# A helical minibinder against an ADEL-like lectin

The binder covers a patch of strands and neighbouring loops on an ADEL-like lectin from Haliotis. Leucine and isoleucine side chains fill the middle of this surface, with charged and polar residues around its rim, and the 63-residue binder lays two helices across it. Every structure and every effect on binding described here is computed by a model, and none is measured.

Target sequence, possibly one domain of the lectin: MKFLLLLVLLQSTLDVTEAGPLYTQDHMTCYHKVVQSLSGVYNTEMIPYAERVVSIQVAENGHYSATACILDYTYGFYRNYVWVSHGCQANFLVCYIRGRNILLICESEVGQRHLCHTHRPIRYLEFVKRLTDSTNCEEGETFGFHGEYIWVANGCKAAFRITTPIGGDAPNFPFV

Starting binder: SDEEFERRLRELNRRSEALYDAKKAAGPDNHAAQAEYDRQIEEVGDQLDELLEEDEERERRAQ

Predicted complex (target, then binder):
Amino acid sequence: MKFLLLLVLLQSTLDVTEAGPLYTQDHMTCYHKVVQSLSGVYNTEMIPYAERVVSIQVAENGHYSATACILDYTYGFYRNYVWVSHGCQANFLVCYIRGRNILLICESEVGQRHLCHTHRPIRYLEFVKRLTDSTNCEEGETFGFHGEYIWVANGCKAAFRITTPIGGDAPNFPFV
Amino acid sequence: SDEEFERRLRELNRRSEALYDAKKAAGPDNHAAQAEYDRQIEEVGDQLDELLEEDEERERRAQ
Repeated sequence: MKFLLLLVLLQSTLDVTEAGPLYTQDHMTCYHKVVQSLSGVYNTEMIPYAERVVSIQVAENGHYSATACILDYTYGFYRNYVWVSHGCQANFLVCYIRGRNILLICESEVGQRHLCHTHRPIRYLEFVKRLTDSTNCEEGETFGFHGEYIWVANGCKAAFRITTPIGGDAPNFPFV
Repeated sequence: SDEEFERRLRELNRRSEALYDAKKAAGPDNHAAQAEYDRQIEEVGDQLDELLEEDEERERRAQ
């Protein structure tokens, strides 16, 4: 019994080798953001330039709805989004890992749809500026994104900035 | 000018696509090639950021 307990304790201490999620903390940013579930409606807010949200908490004196704000029940986060529900309204402290921003162009001809491969998962797409001879560009109608692709349509020609995860295809798991 | 900005932007984007194609062709197990192409891709990215900043300053002066 004592020998088995000692091996279990040694095994636990031997698992400390690499800094887990701490290697990404150099890119962590925190800020305050008001998010509201008005009339009980589920609401989400995308965090610009974020690879992922890592924490959310109600700021000091930040809760102002009559309805309680309860982590993972009336508010939380998912990927690079924060969400609220059930009437929770508060000022939150949101901390996120910054993604890498990449500037790209994507162009279509009138009457055509074109896909531009960004070679990375797209967390956020920013329209930067329309290029010369472009038709009007409108998000959801003549441009958008899906997976690793920017799509443009019907003569939209623009410069875009994407936010993508840092670290490529190598996994960065603190739990392995 | 707007034409020069767009020409340089298209050139840098074409170089980036060529680097991604070369990275794919080298294969995932060629770690040295993967690292070198990633470095060059980042370098092109920095040049794109500089080009955009230069163009924004030009537009401010023209207004």

At the outset, binder helix 1 runs past target K129, T132, I105 and H119, while helix 2 passes target R100, L103 and K129. Each mutant is built on the running best and compared with it.

## F5Q

Binder F5, in helix 1, rests against target K129. Glutamine here is expected to help, and the mutant becomes the running best. Q5 finds no lasting partner, but the binder shifts, and its R10 gains packing on target E107 and a salt bridge to D133. The benefit may come from this repositioning.

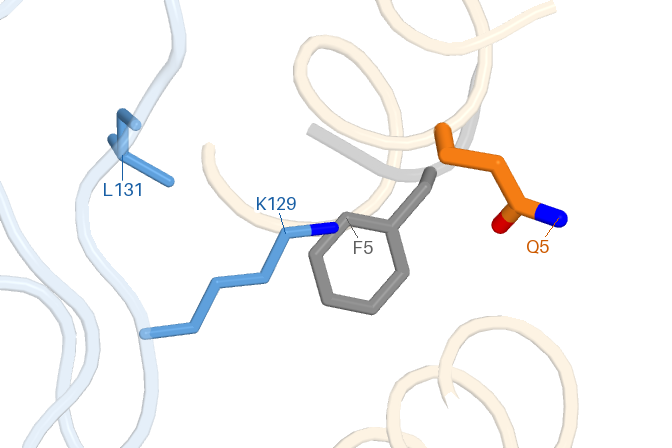
F5Q near target K129 and L131, with the old side chain gray, the new one orange and target residues blue. These views use one predicted model apiece and draw its polar contacts as dashes; the discussion ignores those that don't recur across predictions.

## E6A and E59M

Binder E6, in helix 1, packs on target L131 and T132 and hydrogen-bonds to T132, including its backbone. E59, in helix 2, only grazes target K129. The pair is predicted to destabilize the complex and is dropped. A6 scarcely reaches the loop, and M59 has no steady contact. The lost hydrogen bonds are the likelier cause, though neither replacement is tested alone.

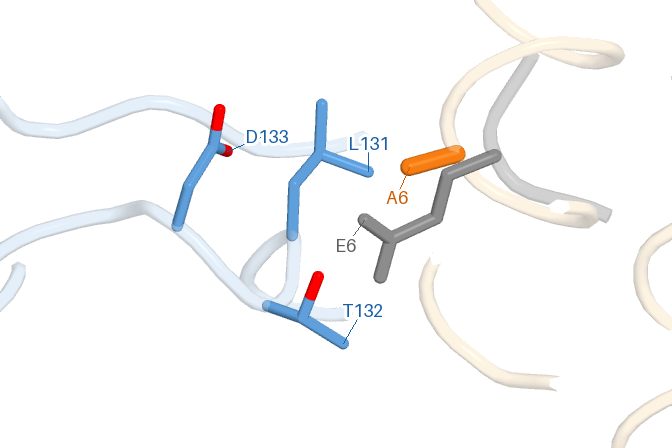
E6A beside target L131, T132 and D133.

## R10K and Y20F

In helix 1, binder R10 forms salt bridges with target E107 and D133, and Y20 lies against target H119. Together these replacements are expected to reduce affinity sharply, and neither is kept. The model cannot place the mutant reliably, so its contacts offer no explanation. Lysine lacks arginine's broad hydrogen-bonding group and phenylalanine lacks the hydroxyl; either loss could matter.

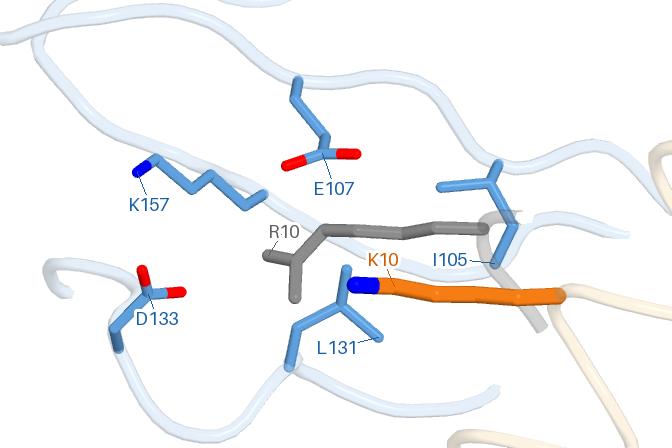
R10K among target I105, E107, L131, D133 and K157.

## G45Y

Binder G45, in helix 2, has no side chain and no steady contact with the target. Tyrosine is predicted to stabilize the complex and is carried forward. The ring packs on target I102, the binder moves, and its E42 gains a salt bridge to target R120. Covering a hydrophobic side chain probably contributes, as may tyrosine's greater helix propensity.

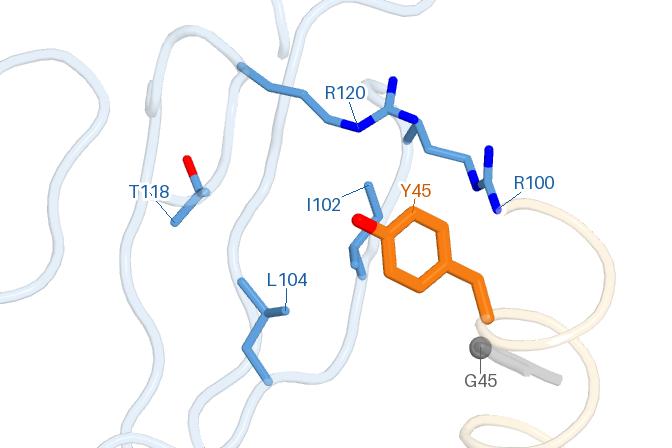
G45Y near target R100, I102, L104, T118 and R120.

## Q5F and Q34N

Binder Q5 now hydrogen-bonds to target K129, while Q34, in helix 2, has no regular partner. This mutant is expected to enhance affinity and takes over as the running best. F5 packs on K129 again, and N34 stays out of contact. Binder D2 gains a salt bridge to K129, L9 reaches target L103, and R10 exchanges its bridge to target D133 for packing on I105. Since removing F5 was favorable earlier, its value may depend on the pose that accompanies Y45, although N34 could also contribute.

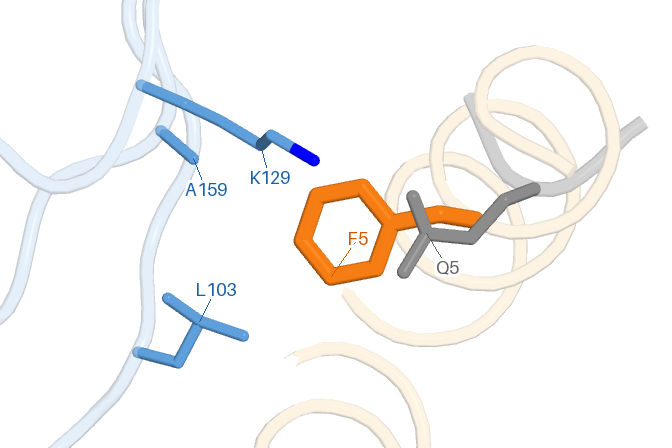
Q5F beside target L103, K129 and A159.

## E59I

Binder E59 forms a salt bridge with target K129. Isoleucine is predicted to be tolerated, with no real gain, so E59 stays. I59 only brushes the lysine. The bridge seems dispensable, perhaps because binder D2 also pairs with K129.

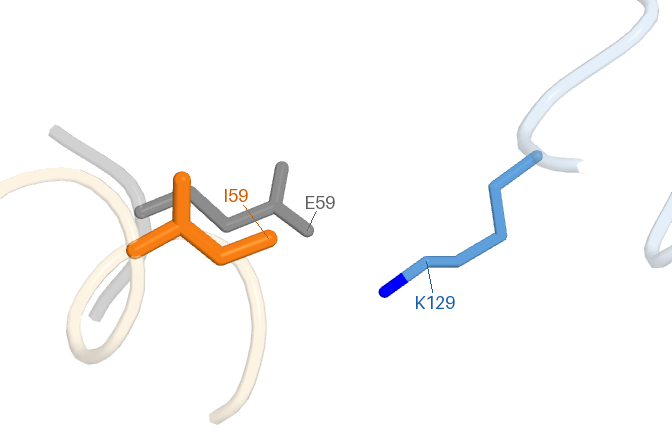
E59I next to target K129.

## E6G, D49W and E59W

Binder E6 hydrogen-bonds to target T132, while in helix 2, D49 and E59 pair with target R100 and K129, respectively. The combination is predicted to be severely damaging and is discarded. No dependable binding arrangement emerges. Glycine removes the side chain that meets T132 and may loosen the helix, and the tryptophans add bulk, but these effects cannot be separated.

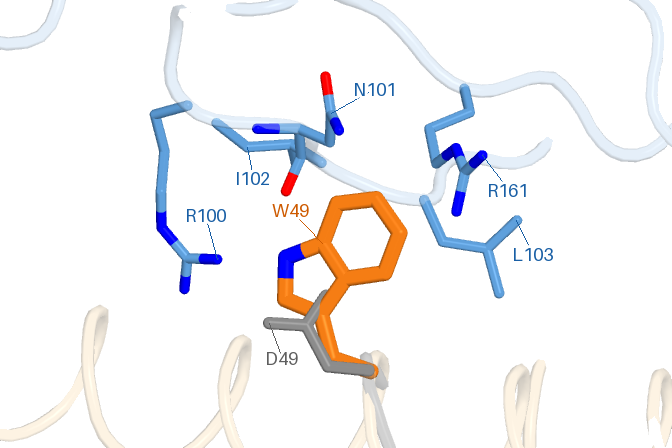
D49W, laid onto the earlier design's pose, with target R100, N101, I102, L103 and R161.

## D49N

Binder D49 makes a salt bridge with target R100. Its neutral counterpart, asparagine, is expected to hurt badly, and the running best stands. N49 loses the bridge and hardly touches target N101. Binder E17 also loses its hydrogen bond to target H119, though N13 gains one to the backbone of I105. Asparagine seems to give up the charge pairing while offering little in return.

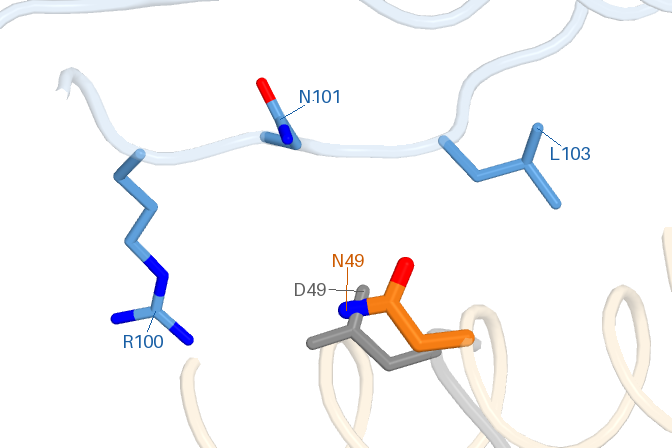
D49N near target R100, N101 and L103.

## A22L and D49N

Binder A22, in helix 1, makes no lasting target contact, and D49 again starts out paired with target R100. Destabilization of the complex is predicted, so both replacements are set aside. L22 finds no partner, N49 skims target N101 and L103, and binder E17 again loses its hydrogen bond. The penalty is milder than for D49N alone, possibly because binder R10 now pairs with target D133 and Y45 packs on R100. The contacts do not show how L22 would cause this.

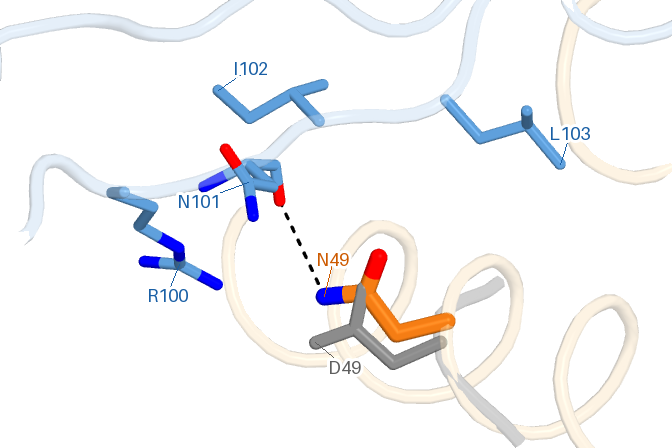
D49N, made together with A22L, near target R100, N101, I102 and L103.

## L9V, D49L and E54A

Binder L9, in helix 1, packs on target L103, I105 and A159. D49 pairs with target R100, and E54, in helix 2, has no steady partner. The set is predicted to be advantageous and becomes the running best.

V9 keeps L103 and I105, L49 packs on target N101, and A54 makes no contact. Binder N13 now hydrogen-bonds to the backbone of target L103 and I105 and packs on L104. The smaller valine may let the helix settle against the strand, and leucine may offset the lost salt bridge with packing that asparagine lacks. No single replacement can take the credit.

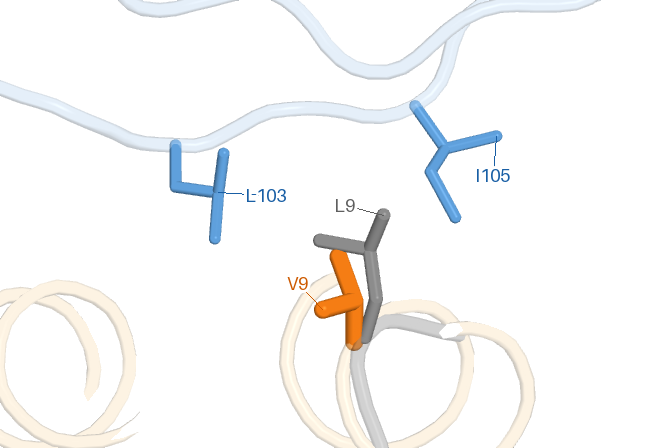
L9V against target L103 and I105, with the old binder laid onto the new pose.

## D38L

Binder D38, in helix 2, has no persistent contact with the target. Leucine is expected to make little difference and is not adopted. It just grazes target F175, probably burying too little surface to matter.

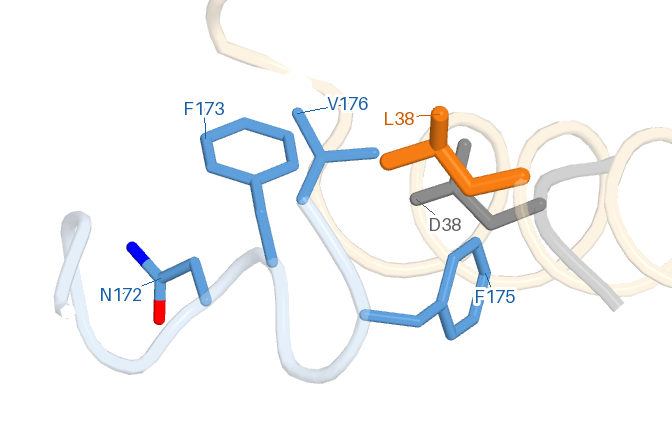
D38L near target N172, F173, F175 and V176.

## E42N and L48N

In helix 2, binder E42 forms salt bridges with target R100 and R120, with a backbone hydrogen bond to R100 as well. L48 packs on target L103. Reduced affinity is expected from the pair, and it is dropped. N42 barely reaches R100, while N48 packs on target I102 and L103 and hydrogen-bonds to the L103 backbone. That bond apparently cannot repay the lost charge pairing, the more polar side chain on a hydrophobic patch, or both.

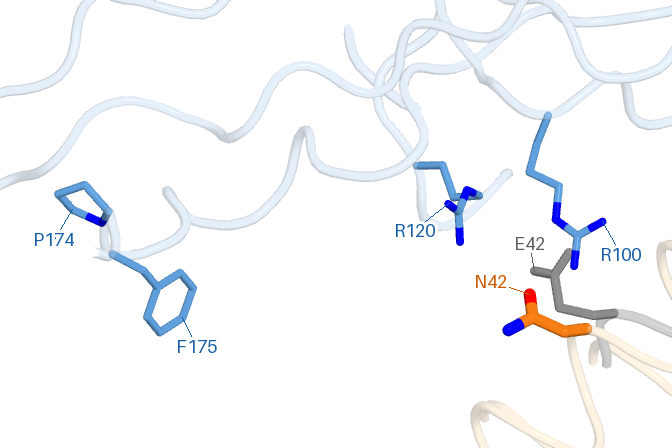
E42N near target R100, R120, P174 and F175.

## R39V

Binder R39, in helix 2, has no regular partner on the target. Valine is predicted to be neutral, so R39 remains. V39 also makes no steady contact, which suggests a position outside the working interface. Binder Y45 loses its packing on target R120 at no evident cost.

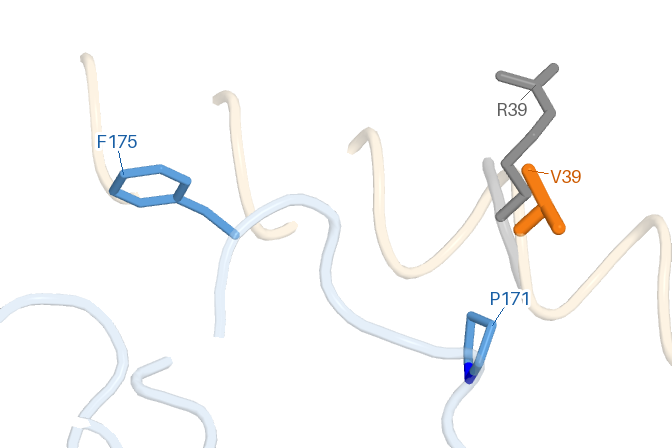
R39V with target P171 and F175.

## D38R

This replacement reverses the charge of binder D38, which lacks a steady target contact. Arginine is predicted to be tolerated without benefit, and the running best is unchanged. R38 makes only glancing contact with target D169. As with leucine, the position seems too peripheral to count.

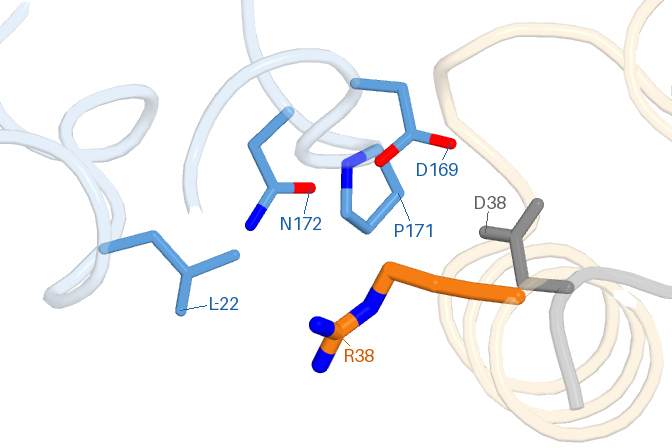
D38R near target L22, D169, P171 and N172.

## E6D, L52F and R58M

Binder E6 packs on target L131 and hydrogen-bonds to T132. In helix 2, L52 packs on target L103, and R58 sits near the like charge of target K129. The mutant is expected to hurt and is not kept.

D6 retains the hydrogen bonds but lies near negatively charged target D133. F52 spreads over target L103, V128 and A159, and M58 has no lasting contact. The binder shifts: F5 and V9 leave L103, and D2 loses its bridge to K129. The larger ring may displace helix 1, though the shorter aspartate could also pull it out of position.

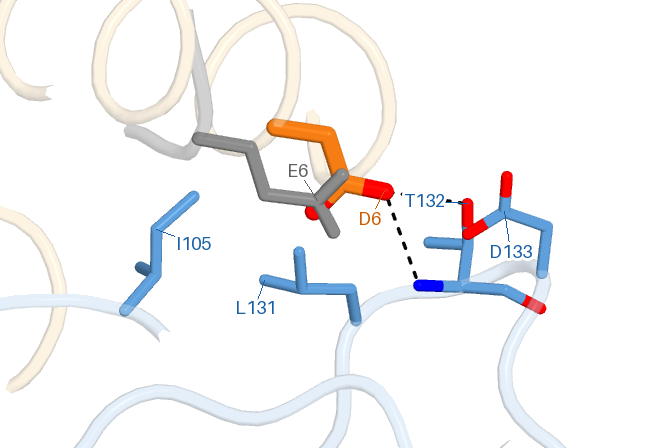
E6D beside target I105, L131, T132 and D133.

## Y20L

Binder Y20 lies against target H119. Leucine is predicted to be damaging, so tyrosine stays. L20 loses steady contact with the target, and binder E17 stops packing on H119. Leucine probably lacks the reach and flat face needed to meet the histidine.

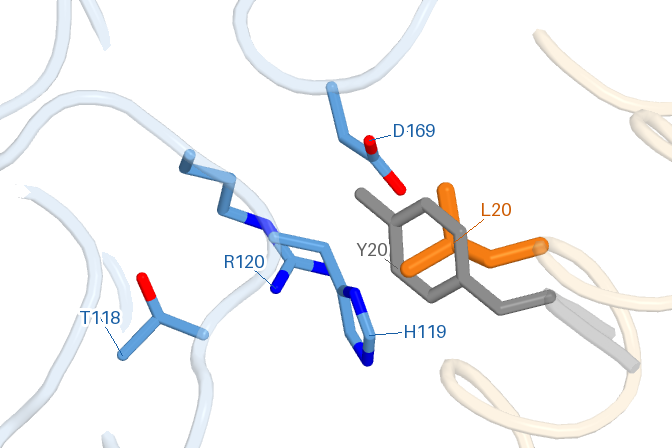
Y20L near target T118, H119, R120 and D169.

## What this target wants

The best design overall is the L9V, D49L and E54A mutant, which also carries G45Y and Q34N and has F5 restored. Its interface is modelled with confidence, and it is predicted to stabilize the complex greatly relative to the start.

Final binder: SDEEFERRVRELNRRSEALYDAKKAAGPDNHAANAEYDRQIEEVYDQLLELLEADEERERRAQ

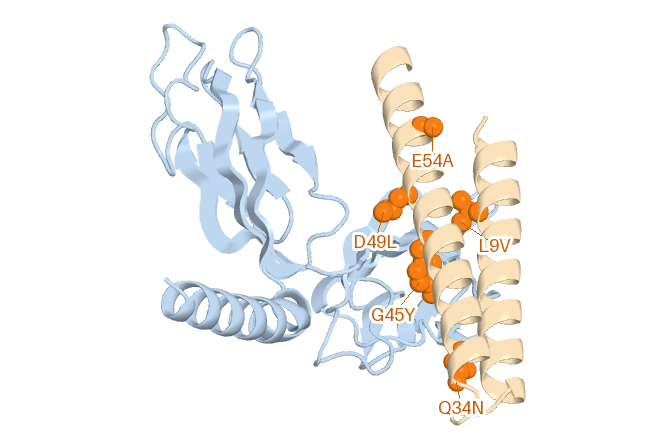
The final complex, with the target pale blue, the binder pale orange and side chains that differ from the start as orange spheres.

The predictions favor hydrophobic cover for the central strand: binder F5, V9, L48 and L52 on target L103, V9 also on I105, and the ring of Y45 on I102. Binder N13 adds hydrogen bonds to that strand's backbone.

At the rim, they favor complementary partners: binder E6 for target T132, R10 for E107, E17 and Y20 for H119, and E42 for R100 and R120. Binder D46 also pairs with target R100, and D2 and D55 with K129. Much of this rests on contacts or grouped replacements, with Y45 and Y20 supported by single ones.

The predictions argue against asparagine at binder position 49, where aspartate or, with its accompanying replacements, leucine fares better, and against leucine at 20. Shortening E6, neutralizing E42, enlarging L52 and swapping R10 for lysine are also suspect, though each appears only in combination. The replacements tried singly at binder positions 38, 39 and 59 offer no predicted gain.